Tuning a minibinder against PaxB

The starting design is a 63-residue minibinder that lays two strands alongside strands of its target, the bacterial exotoxin translocation ATP-binding protein PaxB, while two helices add side-chain contacts. All structures and outcomes here are computed predictions, not laboratory measurements.

Target sequence: MQDGVIFSESIARNIAVDDYDIDKKRMRDAAQIACIDEYIDNLPLGYNTKIGQDGLGLSQGQKQRILIARAVYKNPSFIFLDEATNALDANNERHIVKNLDEFYHGKTVVIVAHRLSTVRNADNIVVLEQGIIVEQGTHEELSARRGRYYNLVKNQLELGT

Starting binder: SRFKSKEEIRSYFRDLISKVPPGETLTNIDPPDDLITDTAQEVAREIAGPEFGVIYLEPYRNN

Predicted starting complex, target first:
């Protein structure tokens, strides 16, 4: 199975990659969690719309949301969450992050992130500097220490995020 | 000091990820680095096997 690759197939096939018979409710629920269900519903062919190579061109954000829906549809017990950049666009991603919080219940989640909103509720935060663990603990513990974690996120703490 | 090789990154994340209890969340705060992130994902996939899923957040995507 290839993660991170949009196939030259329908949106439905890109969400339910391994299913011969696609569970349509599960597929629509996954698209809703990924915040792409309304966009798909407004397409003339809906979930049957072909995407990828020579199909409908998707923006990078739309490709990302299809891939989120794929992961949600699969419903794995172990999730790797990659937050690859340090800029804060809270509006667009806040909704997806909120939806995913419920999806994460009962699952093992490994997060590579730097935003407070993503890491605040983690059971264990590991702060790396130059490849060395300099601190670890919960958000509350590390904030109370006013050390490296605190300095990395204090602007976000002042803004309430 | 920085990781000196991909093998060092793999070793670090194998140790870290293998210690995460089922149903718990582990996070890592570090400046973004594609080599570190990609290597961590490879290790996570190796440990989780068929139970592996990945989610990419796109912090700069608007619309």
């Amino acid at each position: 199975m290839q993660d991170g690759v949009i196939f030259s197939e329908s949106i439905a096939r890109n969400i339910a990659v391994d299913d011969y018979d696609i569970d349509k409710k599960r597929m629509r629920d996954a698209a809703q969690i990924a915040c792409i269900d309304e966009y798909i519903d407004n397409l003339p062919l809906g979930y049957n719309t072909k995407i990828g190579q020579d199909g409908l061109g998707l923006s990078q954000g739309q490709k990302q949301r299809i891939l989120i829906a794929r992961a949600v549809y699969k419903n794995p017990s172990f999730i790797f969450l990659d937050e690859a950049t340090n800029a804060l666009d809270a509006n667009n991603e806040r909704h997806i992050v909120k939806n995913l919080d419920e999806f994460y219940h009962g699952k093992t989640v490994v997060i590579v992130a730097h935003r407070l909103s993503t890491v605040r509720n983690a059971d264990n935060i590991v702060v790396l500097e130059q490849g060395i663990i300099v601190e670890q603990g919960t958000h509350e513990e590390l904030s109370a220490r006013r050390g490296r974690y605190y300095n990395l996120v204090k602007n976000q703490l002042e803004l309430g995020t | 000091s920085r990781f000196k090789s991909k093998e060092e990154i793999r070793s670090y994340f194998r140790d870290l990820i293998s210690k995460v209890p089922p149903g718990e969340t582990l996070t890592n705060i570090d400046p973004p680095d594609d080599l570190i992130t990609d290597t961590a994902q490879e290790v996570a996939r190796e440990i989780a096997g068929p139970e592996f899923g990945v989610i990419y957040l796109e912090p700069y995507r608007n619309n």

The binder's first strand makes backbone hydrogen bonds with target V109, I111 and A113, and with N124 and V126. Its second strand pairs with target F78, F80 and D82. The second helix covers the target's F78 and F80 rings, and the first helix reaches target F78, V110 and L128. Each round mutates the parent, meaning the best design so far.

Round 1 makes N28V in the first strand, and it scores far above the parent. Valine keeps asparagine's backbone bonds to target I111 and A113 and its contact with L128. Elsewhere, binder T37 now touches target V112, and binder L57 gains a backbone bond to target A84. With the local contacts unchanged, a plausible explanation is that valine favors strand geometry and suits these nonpolar neighbors better than an amide does. N28V carries forward.

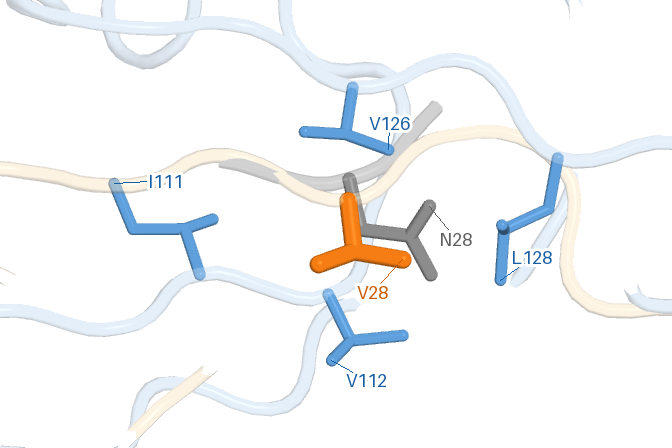
N28V beside target I111, V112, V126 and L128, with the old side chain gray, the new one orange and target residues blue. Throughout, dashed lines are the polar contacts of just the one model drawn; only those that persist from model to model count as bonds in the text.

Round 2 tries I55R in the second strand, which is predicted to destabilize the complex greatly. Isoleucine nestles among target A71, I79, L81 and L100 while its backbone bonds to F80 and D82. Arginine gives up both the packing and the bonds, probably because such a greasy pocket cannot accommodate its charge. The parent keeps I55.

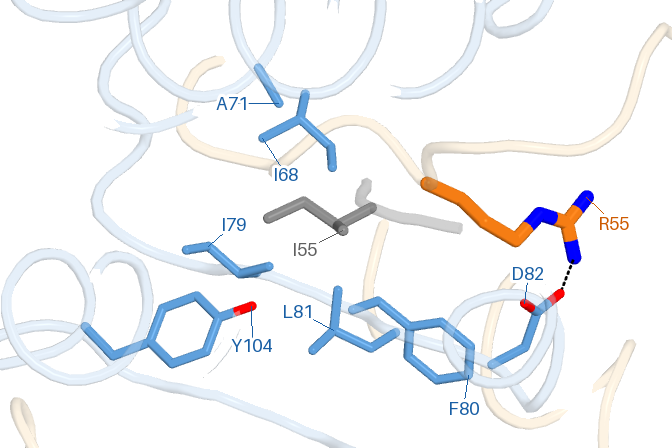
I55R among target A71, I79, F80, L81 and D82.

Round 3 brings S1M at the binder's N-terminus, and the prediction hardly moves. Serine only grazes target G131 and I132, and methionine brushes those and I133 just as lightly. The larger side chain seems to find nowhere to settle, and the parent stands.

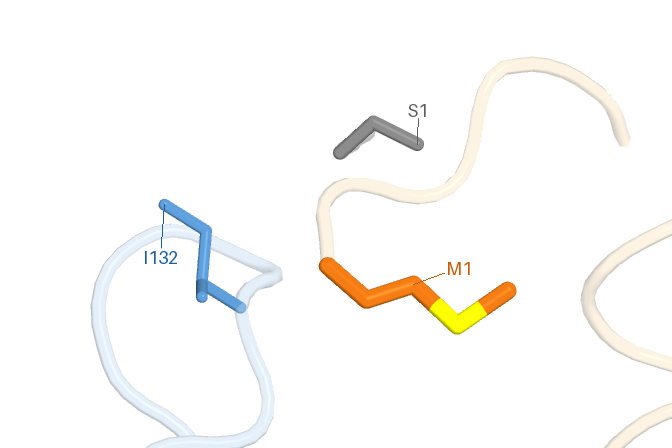
S1M near target I132.

In round 4, Y60F in the binder's C-terminal loop scores level with the parent. Tyrosine rests against target N92, whereas phenylalanine, lacking the hydroxyl, lies against target G61. The loop appears to trade one modest contact for another, and the mutation is not kept.

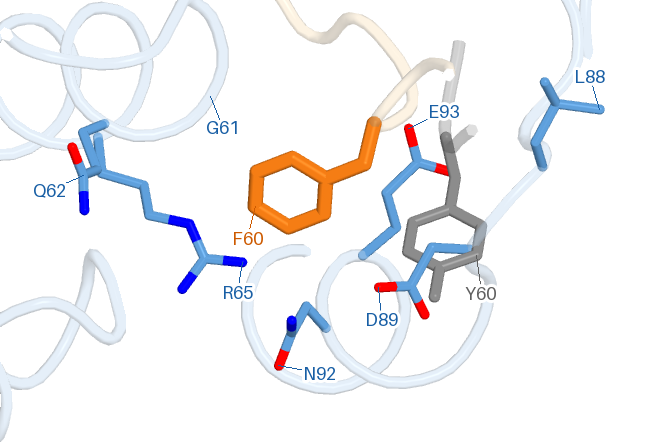
Y60F with target G61, Q62, R65 and N92.

Round 5 tests I55F, which comes out behind in the prediction. The ring still meets target A71, L81 and L100 and also reaches F103 and Y104, but the backbone bonds to target F80 and D82 give way to one with N86. The salt bridge from binder R45 to target D3 disappears too. Phenylalanine's rigid bulk likely pushes the strand out of its pairing, and isoleucine stays.

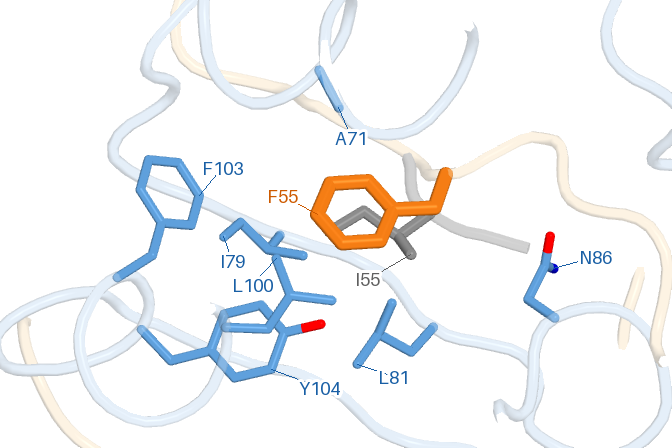
I55F among target A71, L81, N86, L100, F103 and Y104.

Round 6 combines F3L+I55M, with no expected change in affinity. In the N-terminal loop, leucine replaces phenylalanine's packing against target G131 with a backbone bond to it. Methionine retains contact with target A71, L81 and L100 and the pairing with F80 and D82, though binder L57 loses its bond to target A84. The pocket seems to tolerate a flexible nonpolar chain, but the two mutations could be offsetting each other. Neither is adopted.

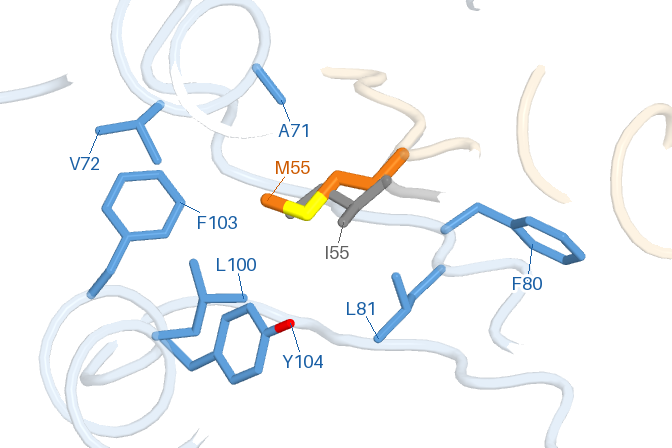
I55M among target A71, F80, L81 and L100.

Round 7 places D30M at the end of the first strand, and it is predicted to stabilize the complex. Aspartate hardly engages target H114, L128 or R148. Methionine lies against target V112 and L128, and its backbone bonds to A113 and H114. Extra nonpolar burial and longer strand pairing apparently outweigh the contacts lost between binder E51 and target S77 and between binder V54 and target F80. D30M joins the parent.

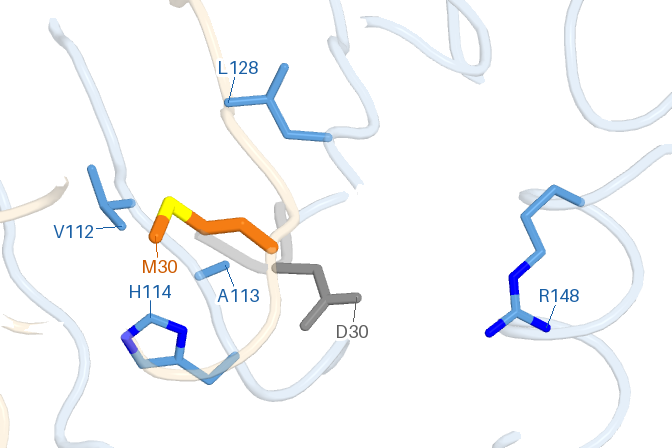
D30M beside target V112, A113, H114, L128 and R148.

Round 8 introduces G53L in the second strand, and the result is inferior by the score. Leucine preserves glycine's backbone bonds to target F78 and F80 and adds contacts with A71, K74 and P76. However, binder P50 and F52 both lose their hydrogen bonds to target K74. Making room for a side chain may cost more than the packing returns, so the parent retains G53.

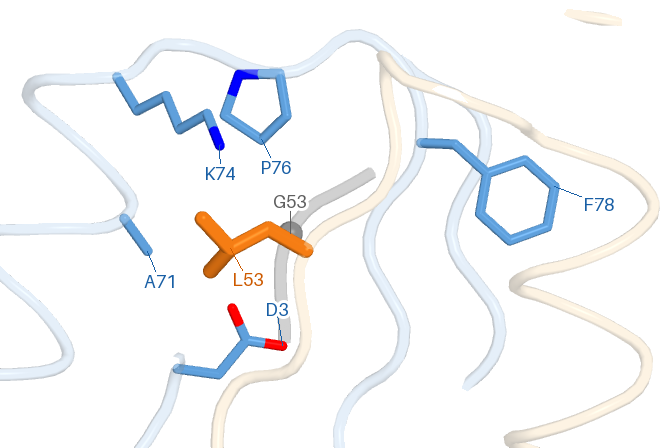
G53L near target A71, K74, P76 and F78.

Round 9 swaps in Y56K, also on the second strand, and ties with the parent. Like tyrosine, lysine leans on target D82 and bonds to Q64 through its backbone, while binder T37 slips away from target V112. No salt bridge appears, a reminder that neighboring opposite charges need not form one. Y56 remains.

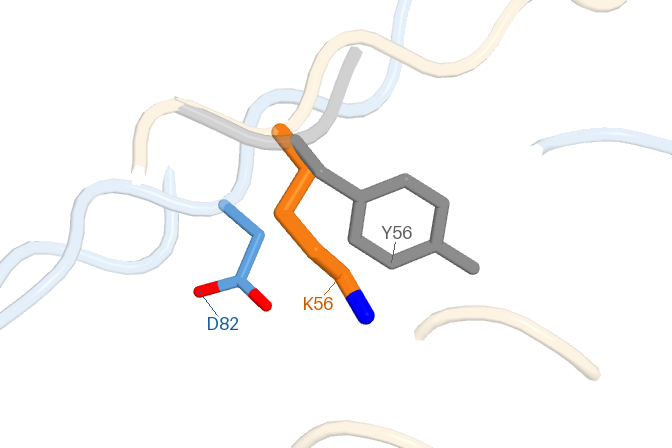
Y56K next to target D82.

Round 10 pairs Y12F+E58R, which together are expected to enhance affinity. In the first helix, phenylalanine touches target L128 and I133 just as tyrosine does. In the loop after the second strand, arginine keeps glutamate's contacts with target Q64 and A84 and adds a salt bridge to D82. That bridge is an appealing explanation, but neither mutation is tested alone, and other contacts shift: binder R2 gains a backbone bond to target Q130, while binder D38 approaches the like-charged target D82. Both mutations carry forward.

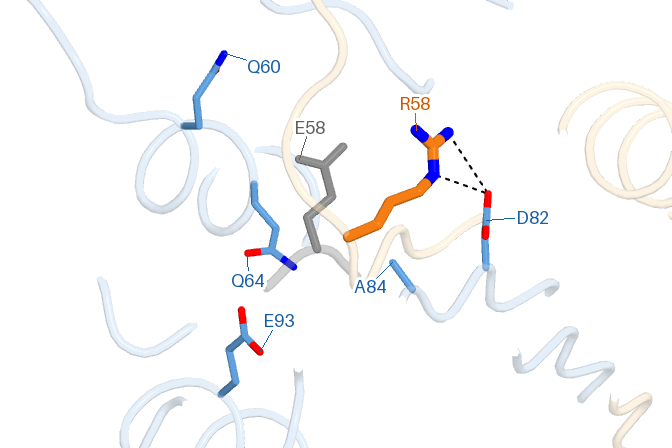
E58R with target Q60, Q64, D82 and A84.

Round 11 trims the second strand with V54A, leaving predicted stability about the same. Valine touches target D3 and F80, and alanine reaches only D3. Other binder residues still cover target F80, which may be why the loss matters little. The parent is unchanged.

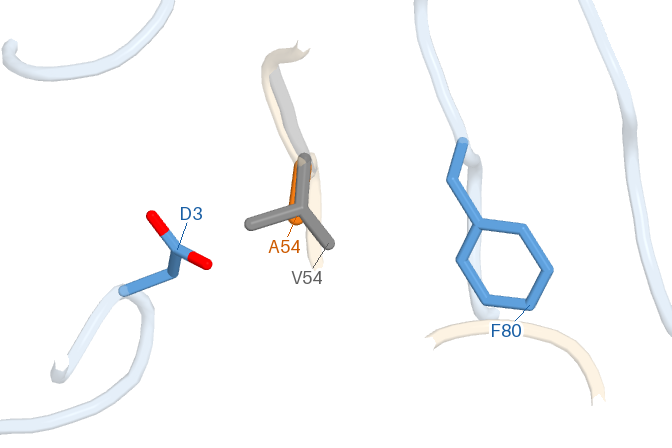
V54A near target D3 and F80.

Round 12 makes T27V in the first strand and comes out neither ahead nor behind. Replacing the hydroxyl with a methyl extends the packing from target I111 to V119 and A122, with the backbone bonds to N124 and V126 intact. Binder M30, though, loses its bond to target A113, and binder P32 leaves target H114. Gains and losses may cancel, and T27 stays.

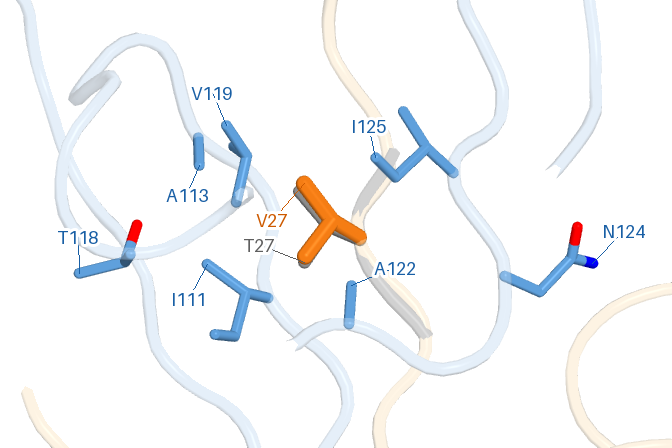
T27V among target I111, V119, A122 and N124.

In round 13, T25Q on the same strand scores about even. Glutamine reproduces threonine's packing against target V109, I111 and A122 and its backbone bonds to D123 and N124. An added contact with target N121 brings no evident benefit, and the mutation is set aside.

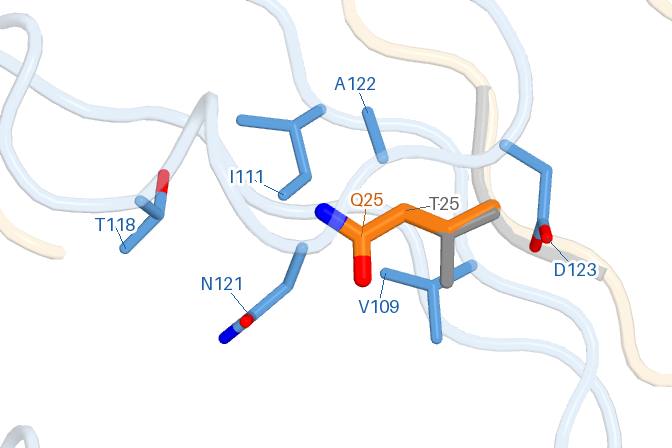
T25Q beside target V109, I111, N121, A122 and D123.

Round 14 puts R2P in the N-terminal loop, and predicted affinity holds steady. Arginine touches target Q130 and I132 and makes a backbone bond with Q130. Proline, which has no backbone NH to donate, merely skims Q130, and binder M30 loses its bond to target A113. The contacts do not explain why these losses cost so little. The parent keeps R2.

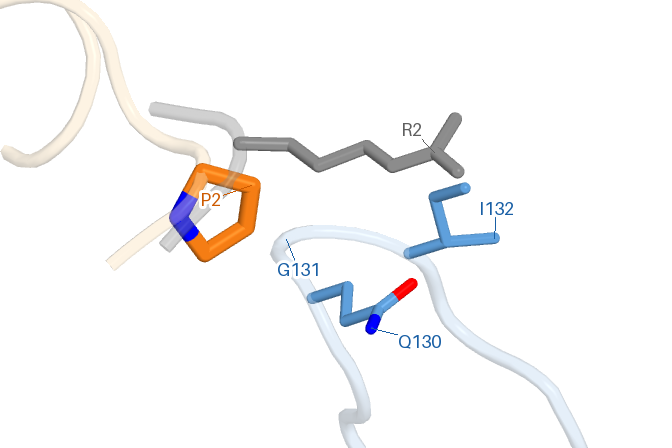
R2P near target Q130, G131 and I132.

Round 15 mutates both strands with I29S+L57V, and the variant scores below the parent. Binder I29 contacts target L116, V119, I125, V127 and Y149, of which serine keeps only V127, although its backbone pairing survives. At binder position 57, valine still touches target L81 but loses E83 and the backbone bond to A84. The bridge from binder R58 to target D82 also breaks. Lost packing is a likely cause, though the blame cannot be divided between the mutations. Both are dropped.

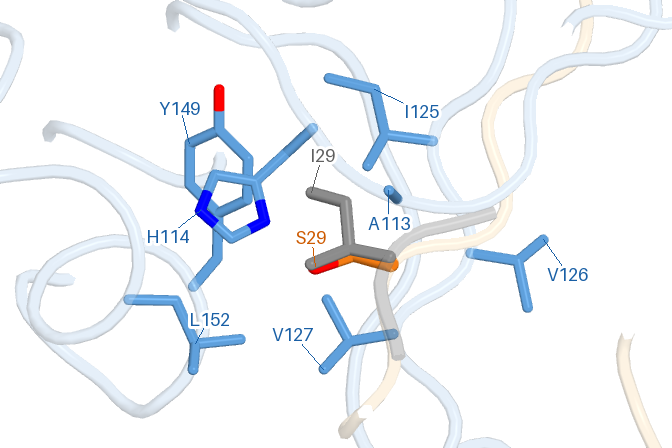
I29S among target I125, V126, V127 and Y149.

Round 16 tries R2Q, which is equivalent by the score. Glutamine maintains the backbone bond and packing with target Q130 but lets go of I132. As with proline, the result suggests that little depends on this side chain, and the parent stands.

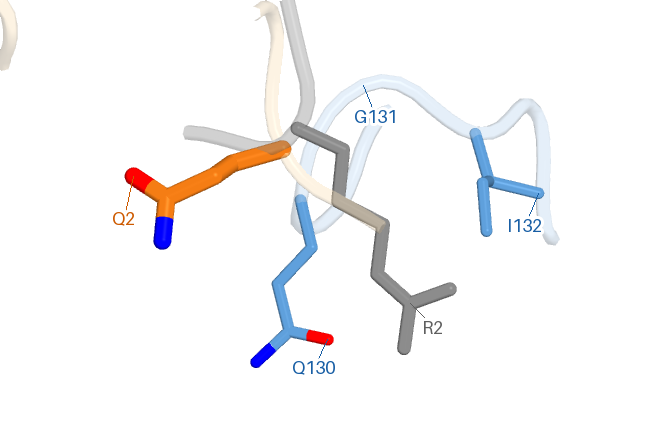
R2Q near target Q130, G131 and I132.

The best design overall is the parent established in round 10. It carries Y12F+N28V+D30M+E58R, scores far above the start and has a confidently predicted interface.

Final binder: SRFKSKEEIRSFFRDLISKVPPGETLTVIMPPDDLITDTAQEVAREIAGPEFGVIYLRPYRNN

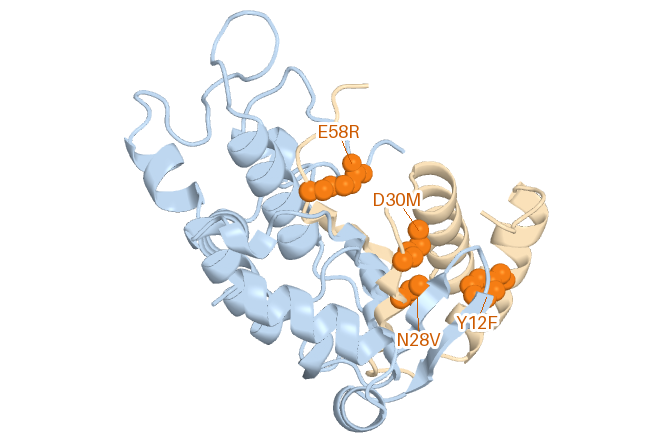
The whole final complex, with the target pale blue, the binder pale orange and the side chains that differ from the start as orange spheres.

For this target, the predictions favor a binder whose two strands keep their backbone pairing, at binder positions 25 to 30 and 53 to 57, and bring nonpolar side chains of suitable size. The clearest preferences are a strand-forming valine at binder position 28 and methionine in place of aspartate at 30, both against target L128. Binder position 55 suits isoleucine, or possibly methionine, in the pocket lined by target A71, L81 and L100, and position 53 does better as glycine than as leucine. Evidence from paired mutations also supports keeping the binder's hydrophobic I29 and L57, and combining its F12 with a positive R58 beside target D82.

Binder positions 1, 2, 25, 27, 54, 56 and 60 accept the substitutions tried without clear gain. The predictions disfavor a charge or an aromatic ring at binder position 55, bulk at 53, and shrinking 29 and 57 together. Above all, they favor added packing that leaves the surrounding hydrogen bonds in place.